Side-chain preferences of a nanobody modelled against WAPL

The target was a segment of WAPL (Wings apart-like protein) from the grass tribe Andropogoneae. The site was a largely hydrophobic surface of helices and a connecting loop. No experimental measurements were used; all structures and binding effects were computational predictions.

Target sequence: MEAEEYGEMMESVDEVTFALDELRPAAQKRTRRASLLALRGICASAERRRVLRSQGLVQQIIDAILVLDIDDPPCAIAAGALLFVLASDVSTS

Starting nanobody: EVQLVESGGGVVQPGGSLRLSCVASRILSEENIFAWYRQTPGNQRDWLATIIGPTITFYADSVKGRFTVSRDNAKNTVYLQMNSLRPEDTALYYCRDIITPYWGQGTLVTVSS

Predicted complex (target, then binder):
């Protein structure tokens, strides 16, 4: 992994860690949409998903989403997309 | 959008079993994600179980081993099999397509001797 590529992947790890803190049940609901959208963007990349999985973060994302009581349609769509891609791993790439 | 109607609730003794049904208004696919929740008066809805496609399932710790979520796409139905029921399982039960965050009327389960 080239140095610039490694740095970009570690930034993704940091972004995921921050977003997970914002999804905890005690966190403010108003930041939830931004965190879910950020996670959806990061997790769209198969290479980023592979790195996150090696760091044990994929299961943490799944667990955080499963317990959310989402009554905002954009959040619900983002959460569903995340669950689908992370849990089923239908991306063969 | 998918509309879901819950049914199968009732009164049951502790240790008993019930199967809840959730009938969808249109054809279900492998990509749909469905979840079951329950709610007692004055409290938030608690997540119980999620099914993604025909085989991927997740359960809350409080029901793991006792509840089983499943689906029958030919009948456009999602099921929640509840075994070893306890008084604390008494609640109004809801199903939902996770991408359509609308709630139905629910089906009432009462576990009482």
């Amino acid at each position: 992994m080239e140095a610039e590529e490694y740095g970009e992947m570690m930034e993704s790890v940091d972004e995921v860690t921050f977003a997970l803190d914002e999804l905890r049940p005690a966190a403010q609901k108003r930041t939830r949409r931004a965190s879910l959208l950020a996670l959806r963007g990061i997790c769209a990349s198969a290479e980023r998903r592979r790195v996150l999985r090696s760091q044990g973060l994929v299961q943490q994302i799944i667990d955080a989403i499963l317990v959310l009581d989402i009554d905002d349609p954009p959040c619900a769509i983002a959460a569903g997309a995340l669950l689908f891609v992370l849990a089923s791993d239908v991306s063969t790439s | 959008e998918v509309q879901l109607v819950e049914s199968g609730g009732g009164v049951v003794q502790p240790g008993g079993s019930l199967r809840l049904s959730c009938v969808a208004s249109r054809i279900l696919s492998e990509e749909n994600i469905f979840a079951w929740y329950r709610q007692t008066p004055g409290n938030q809805r608690d997540w119980l179980a999620t099914i993604i496609g025909p085989t991927i399932t997740f359960y809350a710790d409080s029901v793991k081993g006792r509840f089983t979520v499943s689906r029958d796409n030919a009948k456009n139905t999602v099921y929640l099999q509840m075994n070893s029921l306890r008084p604390e399982d008494t609640a109004l039960y809801y199903c939902r397509d996770i991408i359509t965050p609308y709630w139905g009327q629910g089906t009432l389960v009462t576990v009482s001797s």

Residues were numbered sequentially along each chain, without an antibody numbering scheme. Initially, the nanobody's CDR1 lay against target Gly80, Leu83 and Phe84, its CDR2 stretched from target Ile62 and Leu66 to Ala87 and Ser88, and its CDR3 reached the loop around target Asp71. All mutations were made in the nanobody, and each variant was compared with the current lead, the best design up to that point.

The first mutation, Ile99→Glu, replaced a CDR3 residue that grazed target Ala76, Ile77 and Gly80. Binding by this variant was predicted to fall far behind that of the starting design. No reliable complex emerged, probably because this nonpolar patch could not compensate a carboxylate for lost water.

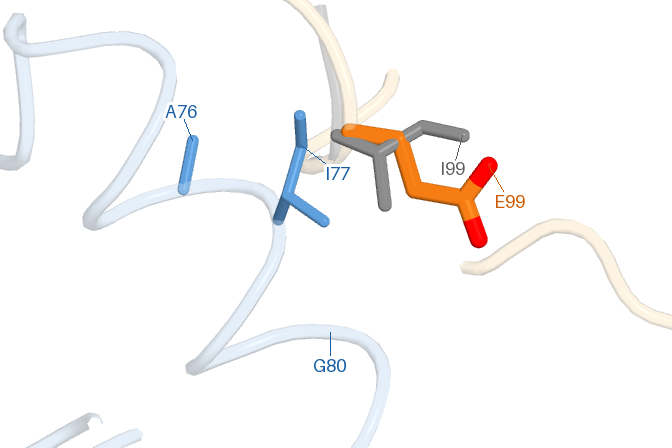
Ile99→Glu overlaid on the earlier pose near target Ala76, Ile77 and Gly80, with the old side chain gray, the new one orange and target residues blue. Here and below, any dashes link polar atoms that lie close in one sampled model; the text counts only contacts that most of the models share.

Arg96→His altered a CDR3 residue that hydrogen-bonded to the backbone of target Ile70. The variant was expected to bind much more weakly than the current lead. Its placement was uncertain; histidine, shorter and mostly uncharged, may have lacked the reach to engage the loop.

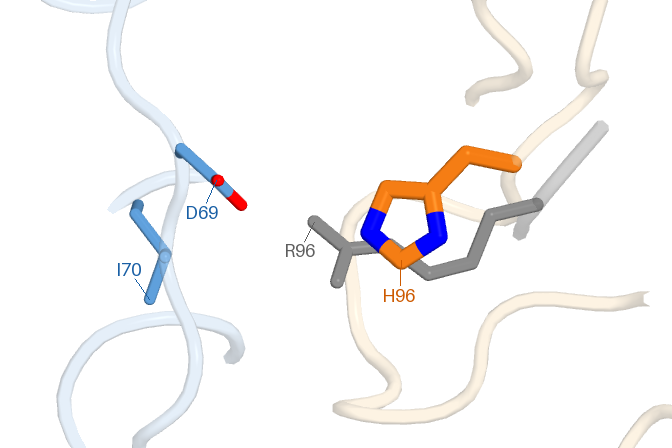
Arg96→His with target Asp69 and Ile70.

In CDR2, Phe58→Asp removed a ring that rested on target Ile62, Leu66 and Ala87. Predicted affinity worsened sharply. The model found no dependable binding mode, consistent with a small, charged group being unable to cover these hydrophobic residues.

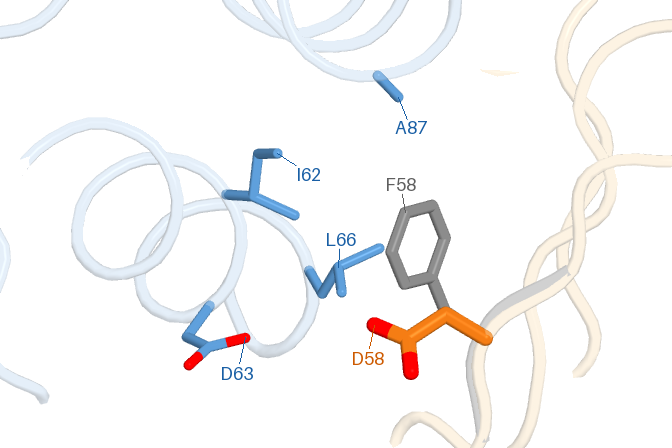
Phe58→Asp overlaid on the earlier pose near target Ile62, Asp63, Leu66 and Ala87.

Phe58→Leu exchanged the same ring for an aliphatic side chain. Modelled binding trailed that of the current lead by a wide margin, again without a settled pose. Hydrophobicity alone thus seemed insufficient, and the ring's size or flat shape probably mattered.

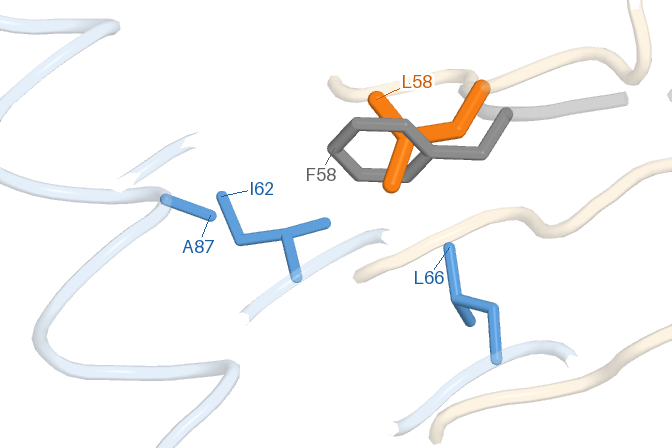
Phe58→Leu with target Ile62, Leu66 and Ala87.

Ile33→Phe, at a CDR1 position contacting target Gly80, Leu83 and Phe84, was combined with Phe58→Val at the position facing target Ile62, Leu66 and Ala87. Much weaker binding was predicted, and the complex was poorly defined. Loss of the ring at 58 could have sufficed, leaving the effect of Phe33 unknown.

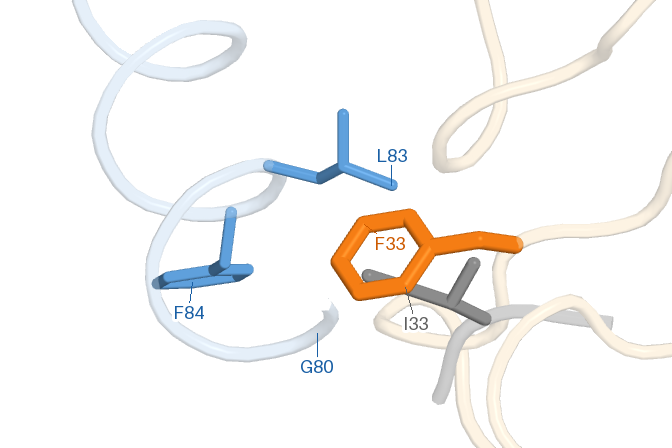
Ile33→Phe with target Gly80, Leu83 and Phe84.

Pro101→Ile changed a CDR3 residue lying against target Asp71, Pro73 and Ala76. Predicted affinity improved, and the variant became the current lead. Ile101 contacted target Asp71, Asp72 and Pro73; its branched side chain, or the backbone freedom gained without proline, may have given a closer fit to the loop.

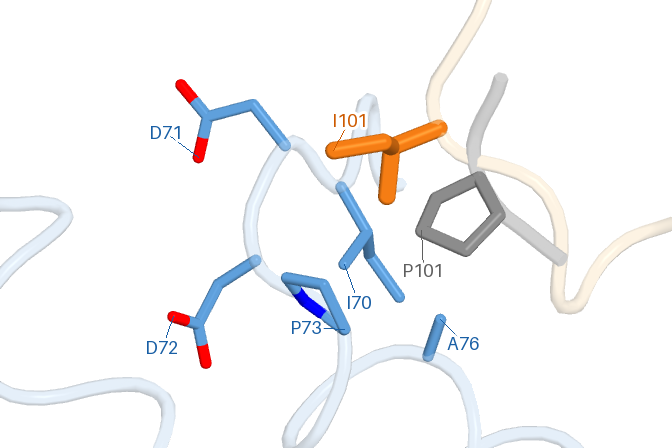
Pro101→Ile with target Ile70 through Pro73 and Ala76.

Ile99→Glu was then tested in this background, where the isoleucine lightly touched target Ala76 and Ile77. Computed binding fell far short of the current lead's, with no credible pose. The repetition suggested that even a marginal contact here could not accommodate a negative charge.

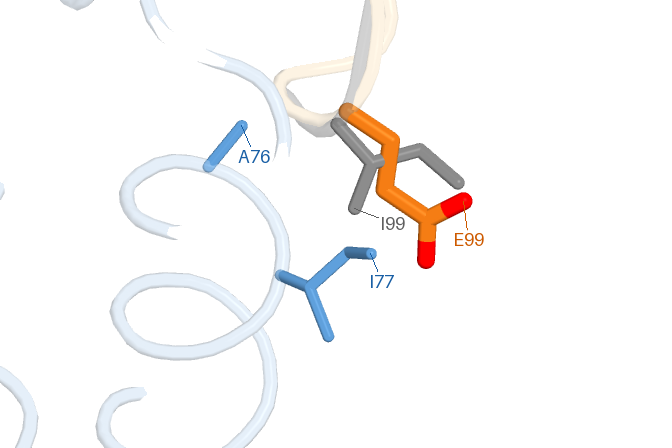
Ile99→Glu overlaid on the earlier pose near target Ala76 and Ile77.

Phe58→Leu was next paired with Arg96→Asn. The phenylalanine sat on target Ile62 and Leu66, while the arginine brushed target Leu68, Asp69 and Ile70. The variant was expected to bind far more weakly and could not be placed reliably. Since Leu58 had been damaging alone, the asparagine's share was unclear.

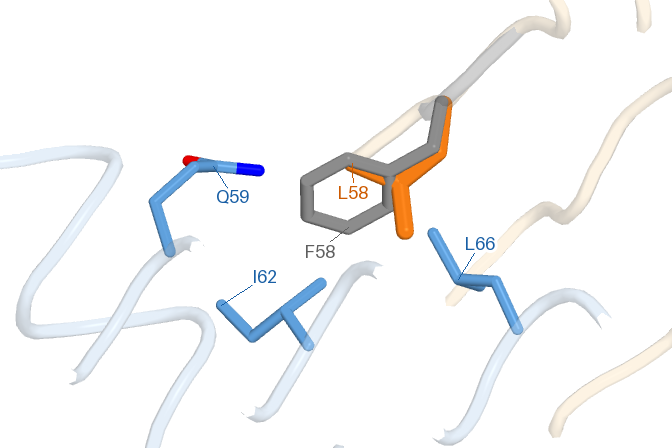
Phe58→Leu overlaid on the earlier pose near target Gln59, Ile62 and Leu66.

Ser29→Thr modified a CDR1 residue with no persistent target contact. Predicted affinity was about the same, and the current lead was retained. Threonine likewise made no lasting contact, so its extra methyl group presumably had little to act on.

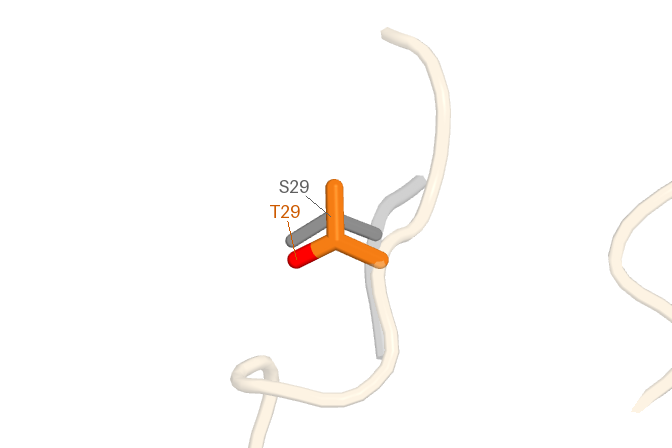
Ser29→Thr, with no target residue near enough to be drawn.

Ile52→Val shortened a CDR2 residue touching target Leu83 and was accompanied by Phe58→Leu, opposite target Ile62 and Leu66. Modelled binding lagged far behind that of the current lead. Val52 met target Phe84 and Ala87, and Leu58 contacted only Ala87. Nanobody Ile56 gained contact with target Ser88, and Tyr37 hydrogen-bonded to the backbone of target Leu66, but nanobody Thr50 lost its hold on that leucine. The new contacts apparently did not repay the lost hydrophobic packing.

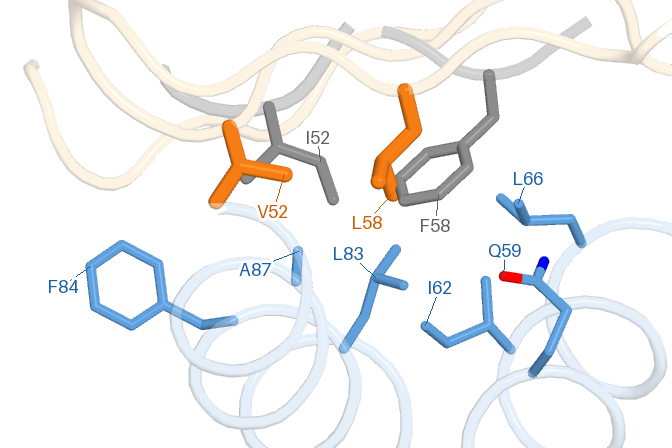
Phe58→Leu and Ile52→Val with target Ile62, Leu66, Leu83, Phe84 and Ala87.

Ile52→Ala and Ile56→Ser trimmed CDR2 side chains that contacted target Leu83 and Ala87, respectively. Much weaker binding was expected. Ala52 only skimmed target Ala87, while Ser56 hydrogen-bonded to that residue's backbone. Together the mutations probably gave up more nonpolar surface than the bond could offset.

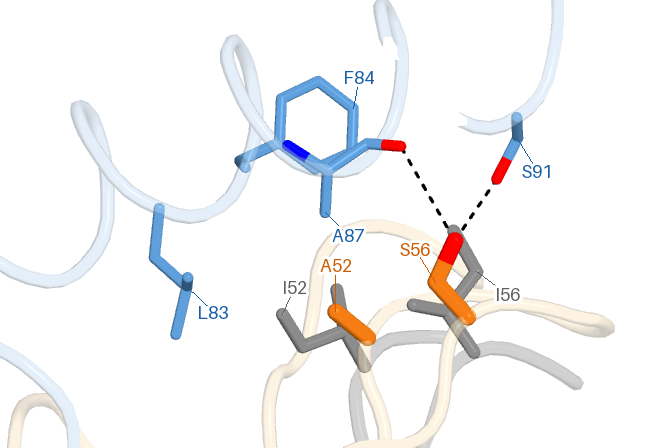
Ile56→Ser and Ile52→Ala with target Leu83, Phe84, Ala87 and Ser91.

Ile52→Met placed a longer, unbranched side chain at the position touching target Leu83. Predicted affinity dropped steeply, and no trustworthy pose was obtained. The space beside this helix may have suited only a compact side chain.

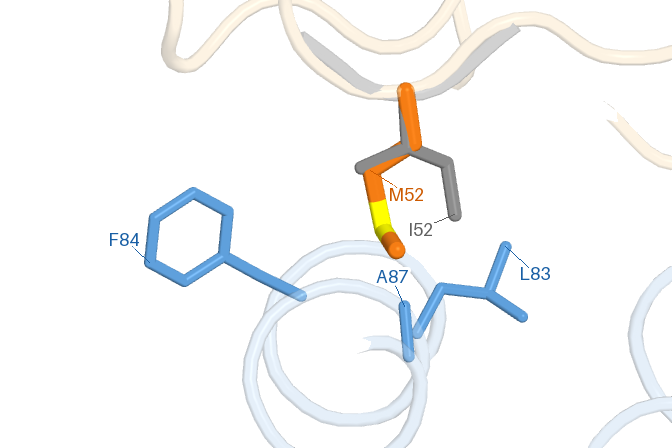
Ile52→Met overlaid on the earlier pose near target Leu83, Phe84 and Ala87.

Ile101→Asp replaced the residue lying along target Asp71, Asp72 and Pro73. Binding was predicted to be far below that of the current lead, and the complex was unresolved. Repulsion from the target's aspartates, along with lost packing on its proline, was a likely cause.

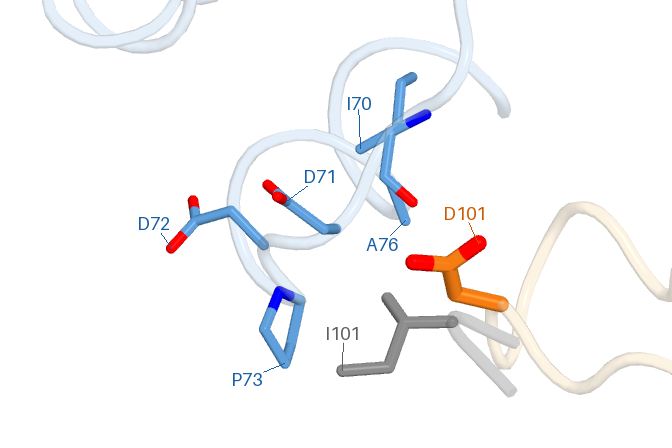
Ile101→Asp overlaid on the earlier pose near target Ile70 through Pro73 and Ala76.

Ile33→Met and Thr50→Asp were introduced together; the isoleucine had contacted target Gly80 and Leu83, and the CDR2 threonine target Leu66. The variant was expected to bind much less well and lacked a consistent pose. A charge against the leucine was a plausible liability, although neither mutation was tested alone.

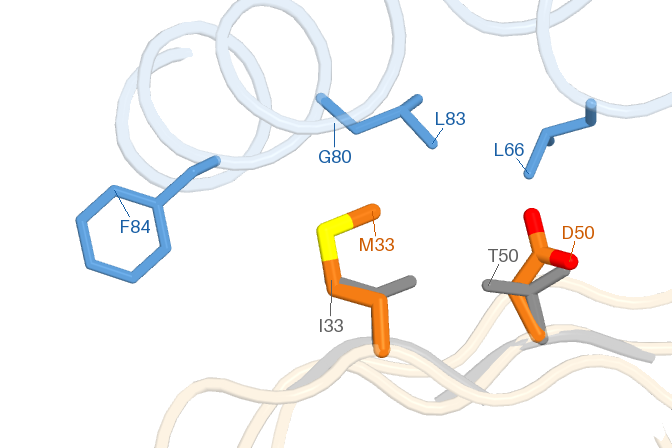
Ile33→Met and Thr50→Asp overlaid on the earlier pose near target Leu66, Gly80, Leu83 and Phe84.

Ile52→Val was combined with Ile98→Val in CDR3, shortening side chains that both rested on target Leu83. Predicted affinity rose, and both mutations entered the current lead. Val52 lay against target Phe84 and Ala87, Val98 grazed target Ala76 and Gly80, and nanobody Ile99 now packed firmly against target Ile77. The smaller residues may have let the helix seat better, though neither could be credited individually. The result also pointed to Leu58 as the main liability in the earlier pairing with Val52.

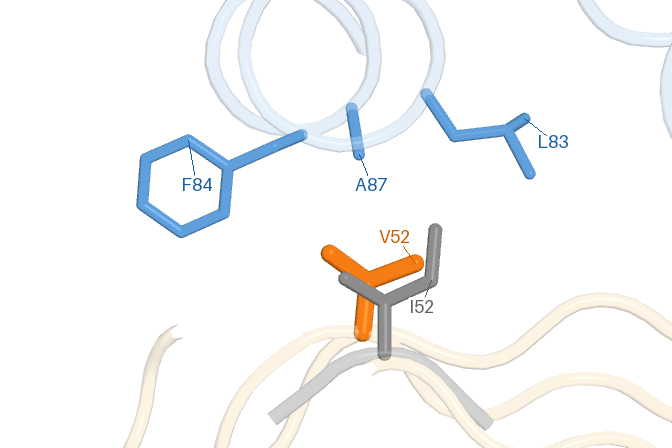
Ile52→Val with target Leu83, Phe84 and Ala87.

Arg96→Leu removed a side chain that by now made only slight contact with target Ile70. Computed binding trailed the current lead's by a large margin, with no convincing pose. So faint a contact did not explain the loss; arginine may have complemented the acidic target loop or supported the shape of CDR3.

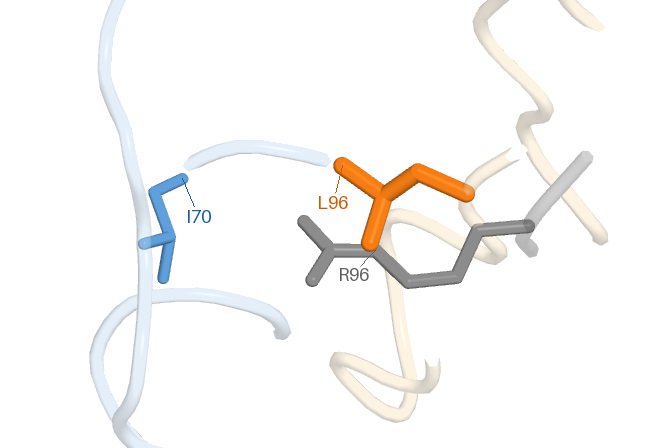
Arg96→Leu with target Ile70.

Ile99→Tyr put an aromatic residue where isoleucine had lain against target Ala76 and Ile77. The variant was expected to bind more strongly and became the current lead. Tyr99 rested on target Gly80 and hydrogen-bonded to its backbone. Glycine leaves the helix backbone exposed, which probably suited a neutral, flat ring bearing a hydroxyl better than the charged glutamate tried earlier.

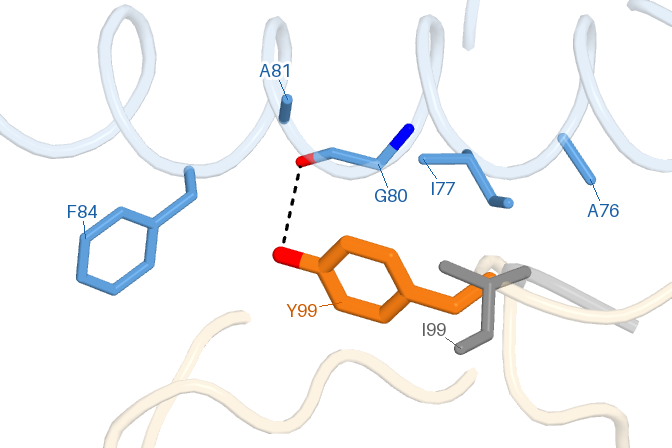
Ile99→Tyr with target Ala76, Ile77, Gly80, Ala81 and Phe84.

This variant was the best overall, carrying Ile52→Val, Ile98→Val, Ile99→Tyr and Pro101→Ile. Its interface was modelled with confidence, and its predicted binding far exceeded that of the starting design.

Final nanobody: EVQLVESGGGVVQPGGSLRLSCVASRILSEENIFAWYRQTPGNQRDWLATIVGPTITFYADSVKGRFTVSRDNAKNTVYLQMNSLRPEDTALYYCRDVYTIYWGQGTLVTVSS

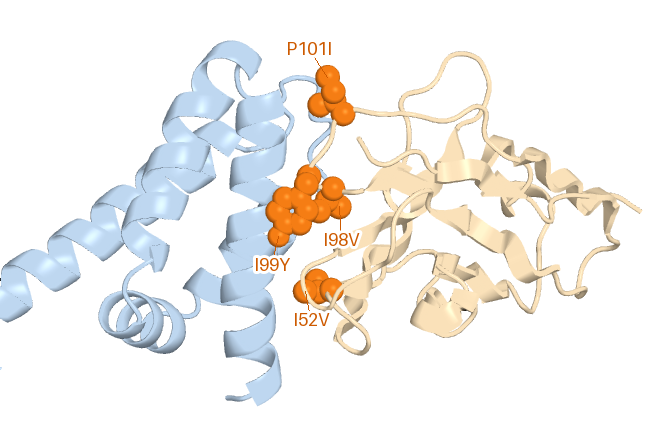
The final complex, with the target pale blue, the nanobody pale orange and side chains that differ from the start as orange spheres.

The predictions favored a binder that covered the target's helices with closely fitted, mostly nonpolar side chains. Nanobody Phe58, over target Ile62, Leu66 and Ala87, appeared to need its aromatic ring. Position 52 suited a compact, branched residue against target Phe84 and Ala87, with valine favored when paired with Val98. Tyrosine was preferred at 99, over target Gly80, and isoleucine at 101, along the target loop. Arg96 was best retained despite its sparse contacts. Nanobody Glu31, Ile33, Trp47, Thr50 and Ile56 completed the interface, although their individual importance was not isolated. The predictions argued against acidic residues at 58, 99 and 101, smaller side chains at 58, methionine at 52, and trading hydrophobic packing for an isolated hydrogen bond.